# Exploring a minibinder interface with a DUF6455 protein

The target is a DUF6455 domain-containing protein from Alphaproteobacteria, or possibly one domain of it. Its site is mostly helical and mixes aromatic, aliphatic and charged side chains.

Target sequence: MMTGTTHKLGDTRRHYWLAVGMADISGADLQRALEEGRITHGDWAGMVERCRGCNWADGCDCWMQTQSAGEATVPRACPNAEMFDAVIGSQSDA

Starting binder, 65 residues: SRRLSERARFRFLLYISLMSITGISYEDFKELVKAGRIDELSEEQREIYEQLREDFPEELEEFLA

The binder's first helix lies against target residues including Y16, W17, L34 and W44, while its third helix meets target R13 and R52. All structures and changes in binding here are computed, and none is measured. Mutations always belong to the binder, and each variant is built from, and compared with, the best design so far.

## 1. L14F+F56L

Binder L14 touches target Y16 and W44, and binder F56 rests against target W17. What happens when they trade side chains in L14F+F56L?

Predicted binding is much weaker, and no reliable pose emerges. A ring may crowd position 14, though either mutation could be responsible. The starting design stays.

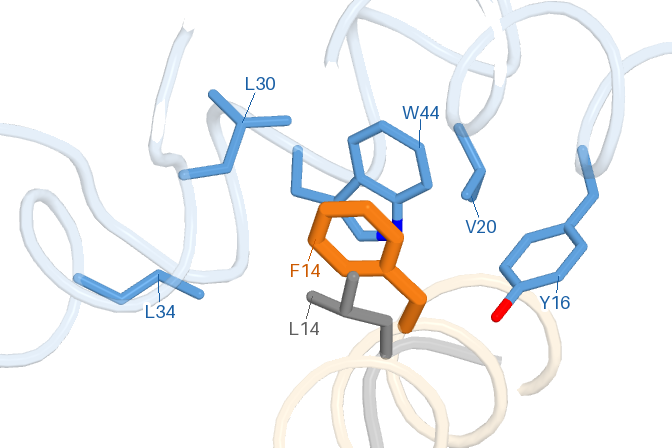
L14F near target Y16 and W44, with the old side chain gray, the new one orange and target residues blue. Only one of the repeated predictions is pictured each time, with dashes for its possible hydrogen bonds; only those that persist from model to model count as bonds in the text.

## 2. S17F+I21T+E54M+D55Y

Binder S17 and I21 meet target H41 and A45, respectively, while binder E54 and D55 form salt bridges with target R13. How does S17F+I21T+E54M+D55Y fare?

It is expected to hurt, and the binder's placement becomes uncertain. Removing both acidic partners of target R13 is one plausible cost.

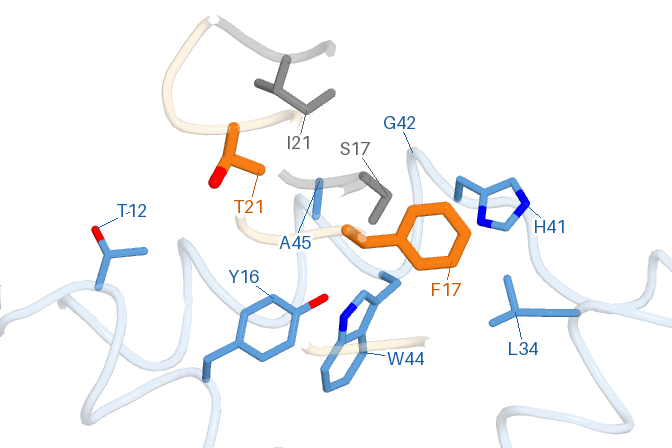
S17F+I21T beside target H41, W44 and A45.

## 3. Y15A+Q51L

Binder Y15 lies against target R13 and Y16, and binder Q51 also touches that arginine. What does Y15A+Q51L do?

Predicted binding is much stronger, making this the best design so far. Binder A15 retains contact with target Y16, and L51 reaches across target R13, Y16 and W17. Binder E47 gains hydrogen bonds to target T12 and a salt bridge to target R52. Removing the tyrosine may let the third helix settle closer, with leucine covering the aromatic patch, but the credit belongs to the pair.

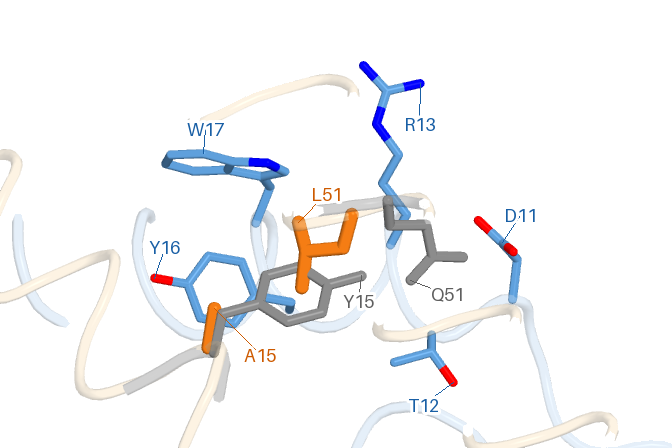
Y15A+Q51L with target T12, R13, Y16 and W17.

## 4. L14Y+I21H+E47D+L51V

Binder E47 and L51 hold those new contacts, L14 touches target Y16 and W44, and binder I21 meets target A45. Where does L14Y+I21H+E47D+L51V lead?

The set is expected to hurt greatly. Binder Y14 touches more of the target, but D47 loses the hydrogen bonds and salt bridge, and V51 misses target W17. Binder F10 also leaves target L30. The shorter side chains probably lack reach, and tyrosine may disturb its neighbor.

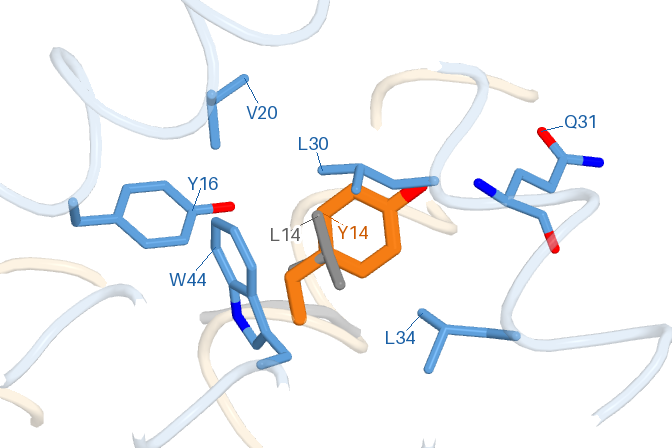
L14Y among target Y16, L30, Q31, L34 and W44.

## 5. R3H+R9M+Y26K+D28E

Binder R3, R9, Y26 and D28 make no lasting contact with the target. What follows from R3H+R9M+Y26K+D28E?

Predicted binding strengthens, and all four mutations are carried forward. The new residues also stay off the interface, although binder I21 now touches target E49. The contacts offer little explanation for the gain.

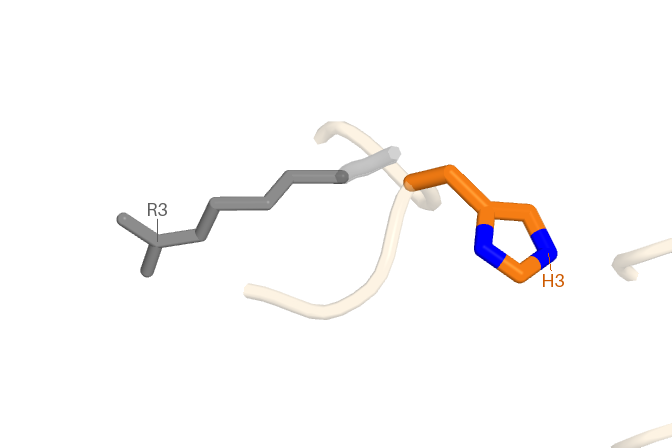
R3H, with no target residue near enough to draw.

## 6. I21A+F56K

Binder I21 now lies against target A45 and E49, and binder F56 against target Y16 and W17. How does the interface respond to I21A+F56K?

Much weaker binding is predicted. Alanine only grazes target A45, and lysine keeps only target W17. Contacts appear elsewhere, but they seem unable to offset the lost nonpolar packing.

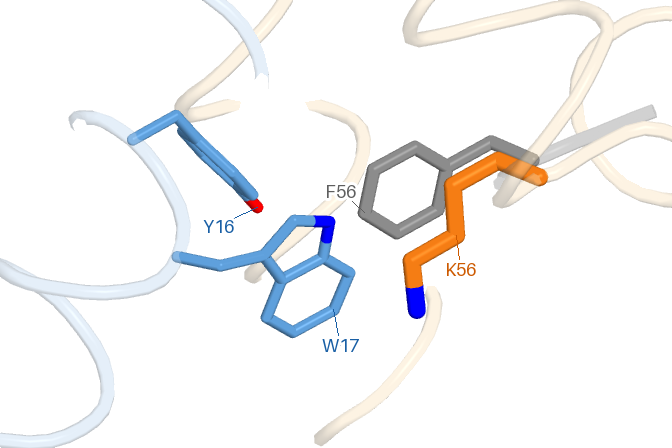
F56K beside target Y16 and W17.

## 7. R7K+L14Y+E44D+E47Y

Binder R7 pairs with target D24, binder E44 and E47 with target R52, and binder L14 touches target Y16 and W44. What comes of R7K+L14Y+E44D+E47Y?

Predicted binding falls sharply. Binder D44 keeps its salt bridge, but K7 and Y47 do not, and the hydrogen bonds to target T12 disappear. With tyrosine at 14, binder F10 again leaves target L30. Both polar losses and crowding may contribute.

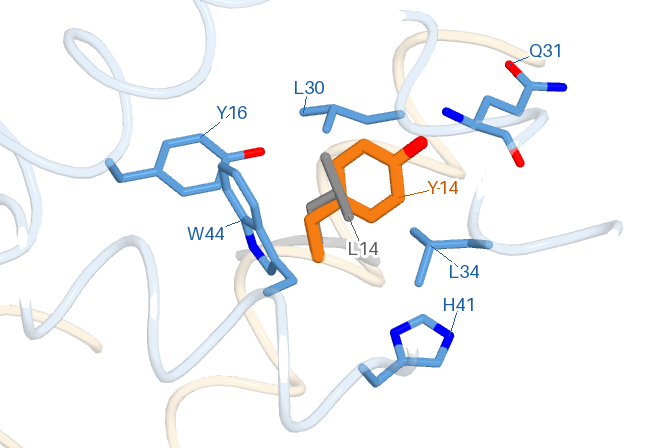
L14Y with target Y16, Q31, L34 and W44.

## 8. F10L+A15I+I48T+L51V

Binder F10 covers target L30, Q31 and L34, binder A15 and L51 share target Y16, and binder I48 brushes target T12. What should we expect from F10L+A15I+I48T+L51V?

This variant is expected to hurt considerably. The binder shifts, and L10 retains only target Q31. Binder T48 gains a hydrogen bond to target Y16, while binder R11 loses its backbone bond to that residue. Extra bulk at 15 may help push the helix out of place.

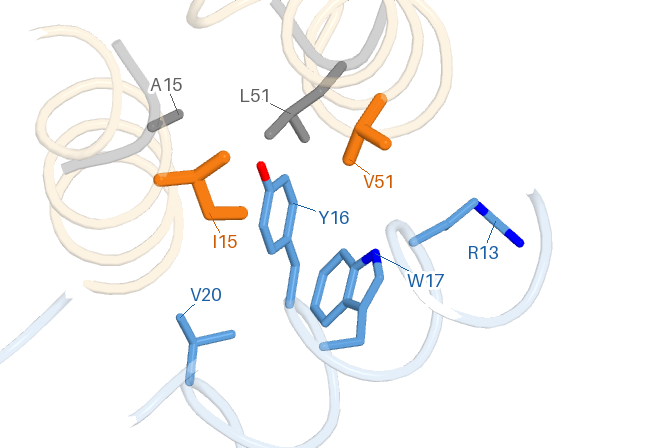
A15I+L51V near target R13, Y16 and W17.

## 9. F10M+F56L

Binder F10 spans target L30, Q31 and L34, while binder F56 meets target Y16 and W17. What if F10M+F56L makes both aliphatic?

Predicted binding weakens. Methionine touches only target Q31 and leucine only target W17, and binder E44 loses its salt bridge. Broad rings probably cover these surfaces better, though their separate contributions are unknown.

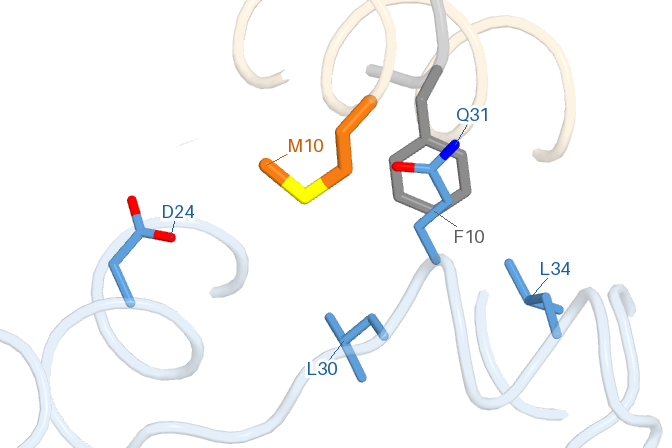
F10M beside target L30, Q31 and L34.

## 10. L14V+A15I+I21V+I48V

Binder L14 and A15 both touch target Y16, binder I21 meets target A45 and E49, and binder I48 skims target T12. How does L14V+A15I+I21V+I48V, which keeps everything nonpolar, turn out?

A large loss of binding is predicted, with no dependable pose to explain it. Shape may matter here, and side chains that branch near the backbone generally suit helices less well than leucine or alanine.

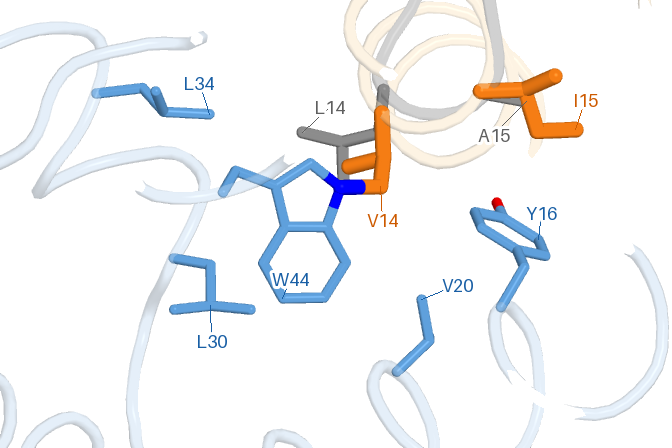
L14V+A15I near target Y16, V20 and W44.

## 11. F10R+L51Y

Binder F10 rests on target L30, Q31 and L34, and binder L51 on target R13 and Y16. What is the effect of F10R+L51Y?

It is expected to hurt badly. Binder R10 forms a salt bridge with target D29 but leaves both leucines. Binder Y51 keeps its neighbors, while E47 loses its hydrogen bonds to target T12. The new charge pair apparently cannot repay these losses.

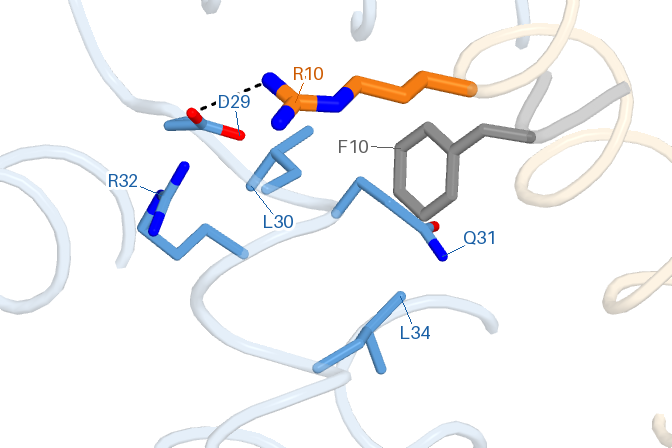
F10R with target D29, L30, Q31 and L34.

## 12. E54K+A65Q

Binder E54 now touches target R13 without a salt bridge, and binder A65 has no stable partner on the target. Which way does E54K+A65Q move the prediction?

The pair is expected to help, and it joins the best design so far. Binder K54 lies against target R13 despite their like charges, Q65 stays off the interface, and binder R11 loses contact with target V20. These contacts do not explain the improvement.

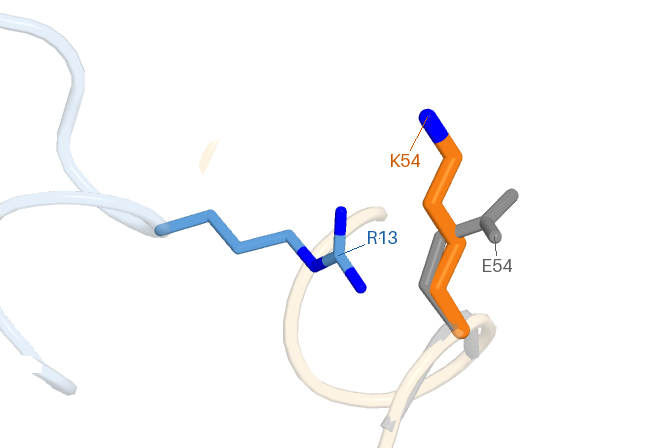
E54K next to target R13.

## 13. L14F+S17L

Binder L14 sits against target Y16 and W44, and binder S17 against target H41. What happens as L14F+S17L enlarges both?

Predicted binding is far weaker, and the complex cannot be modelled with confidence. Both variants containing F14 fare poorly, which suggests limited room, although neither isolates that mutation.

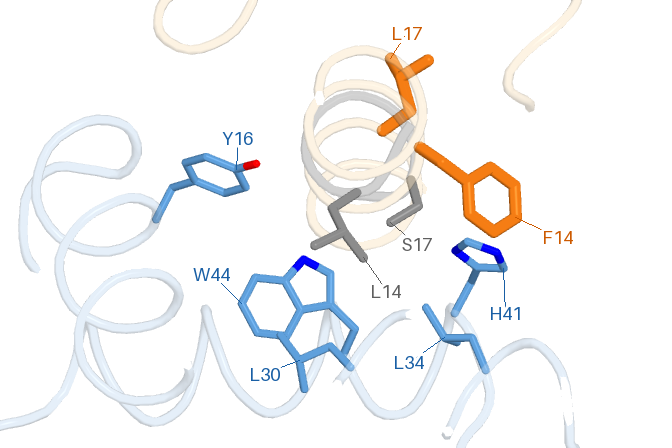
L14F+S17L laid onto the earlier design's pose, near target Y16, H41 and W44.

## 14. L14K+E47Q

Binder L14 contacts target Y16 and W44, while binder E47 links target T12 and R52. How does L14K+E47Q compare?

It is expected to hurt severely, leaving no trustworthy pose. Lysine would bring a charge into nonpolar surroundings, and glutamine cannot form a salt bridge, so either could be costly.

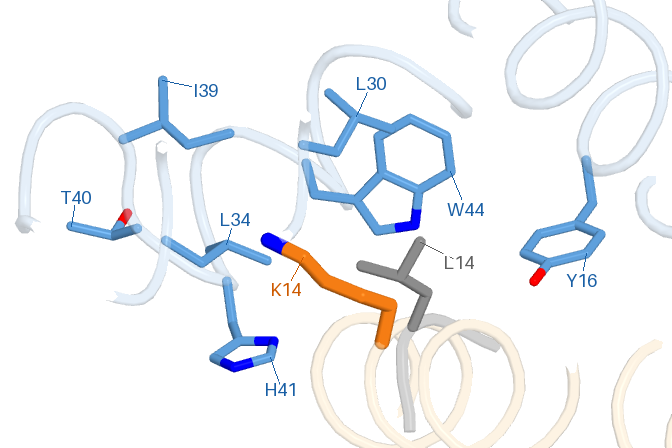
L14K overlaid on the earlier design's pose, with target Y16, L34 and W44.

## 15. R11E+A15Y+L18N+I21V

Binder R11 pairs with target D24, binder A15 touches target Y16, and binder L18 and I21 cover target A45, V48 and E49 between them. What does R11E+A15Y+L18N+I21V bring?

Predicted binding drops steeply, and the arrangement is uncertain. Possible causes include repulsion from target D24, restored bulk at 15 and a polar asparagine on a nonpolar patch.

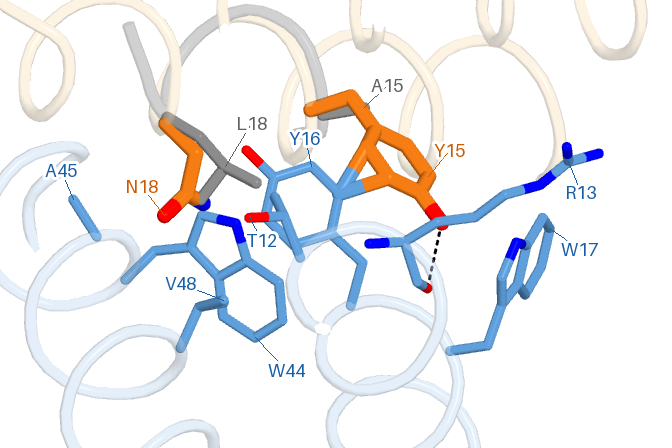
A15Y+L18N near target Y16, A45 and V48.

## 16. F10L+L14I+E44S+L51R

Binder F10 and L14 cover the region around target L34 and W44, binder E44 pairs with target R52, and binder L51 spans target R13, Y16 and W17. What about F10L+L14I+E44S+L51R?

Binding is predicted to be much weaker, with no convincing placement. Altered packing, a missing salt bridge and an arginine facing target R13 could all play a part.

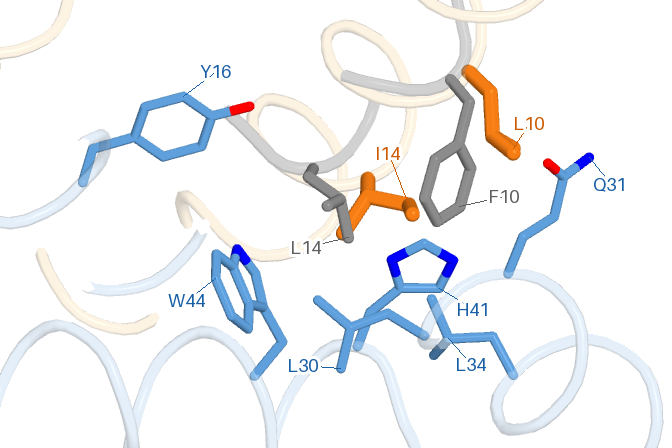
F10L+L14I superimposed on the earlier design's pose, near target L30, L34 and W44.

## 17. A15L+L51S

Binder A15 touches target Y16, which binder L51 covers along with target R13 and W17. What if A15L+L51S moves the leucine from one helix to the other?

The move is expected to hurt. Leucine at 15 meets only target Y16, and serine only target R13. Binder E47 also loses its salt bridge and a hydrogen bond. Leucine seems better placed at 51.

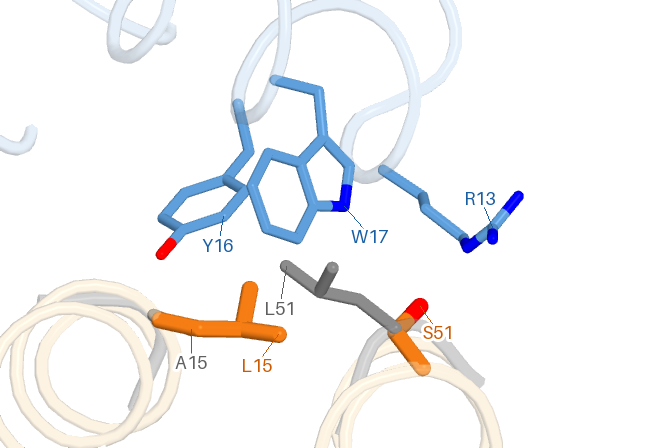
A15L+L51S with target R13, Y16 and W17.

## 18. R7L+F56W

Binder R7 forms a salt bridge with target D24, and binder F56 touches target Y16 and W17. How does R7L+F56W fare?

Predicted binding is essentially unchanged, and the pair is not kept. Binder L7 loses touch with the target, while W56 retains both aromatic partners. The lost salt bridge may be dispensable because binder R11 also pairs with target D24, or the mutations may offset each other.

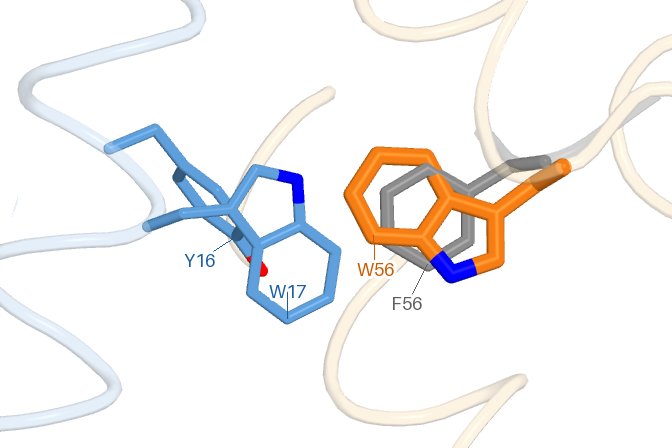
F56W against target Y16 and W17.

## What the predictions favor

The best design overall comes from variant 12 and carries R3H+R9M+Y15A+Y26K+D28E+Q51L+E54K+A65Q. Its modelled interface is confident, and its predicted binding is much stronger than that of the starting design.

Final sequence: SRHLSERAMFRFLLAISLMSITGISKEEFKELVKAGRIDELSEEQREIYELLRKDFPEELEEFLQ

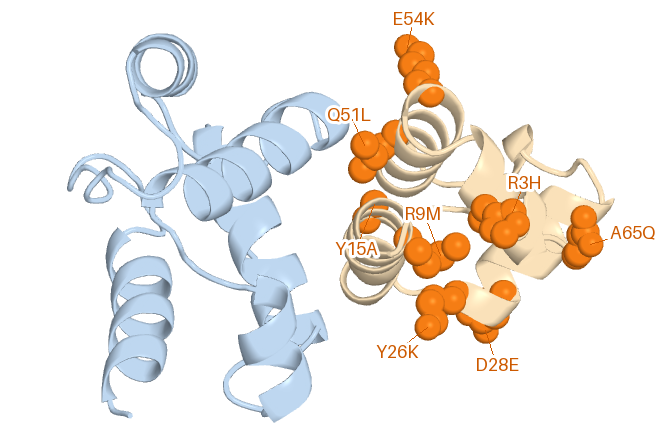
The final complex, with the target pale blue, the binder pale orange and side chains that differ from the start as orange spheres.

On the binder's first helix, the predictions favor a closely fitted nonpolar face: phenylalanine at 10 for target L30 and L34, leucine at 14 for target Y16 and W44, and leucine at 18 and isoleucine at 21 around target A45. The largest gain pairs a small alanine at 15 with leucine at 51 over target R13, Y16 and W17. An aromatic residue at 56 suits the same rings.

Polar contacts surround this face. Binder R11 pairs with target D24, binder D55 with target R13 and W17, and binder E44 and E47 with target R52. Glutamate at 47 also has the reach to hydrogen-bond to target T12. Positions 7 and 54 appear more tolerant.

The predictions argue against replacing binder L14, enlarging A15, shortening E47 or L51, or removing the rings at 10 and 56. Because every variant combines mutations, these preferences are inferred from patterns across variants. Together they favor preserving the nonpolar fit and its surrounding bonds over adding a new contact at their expense.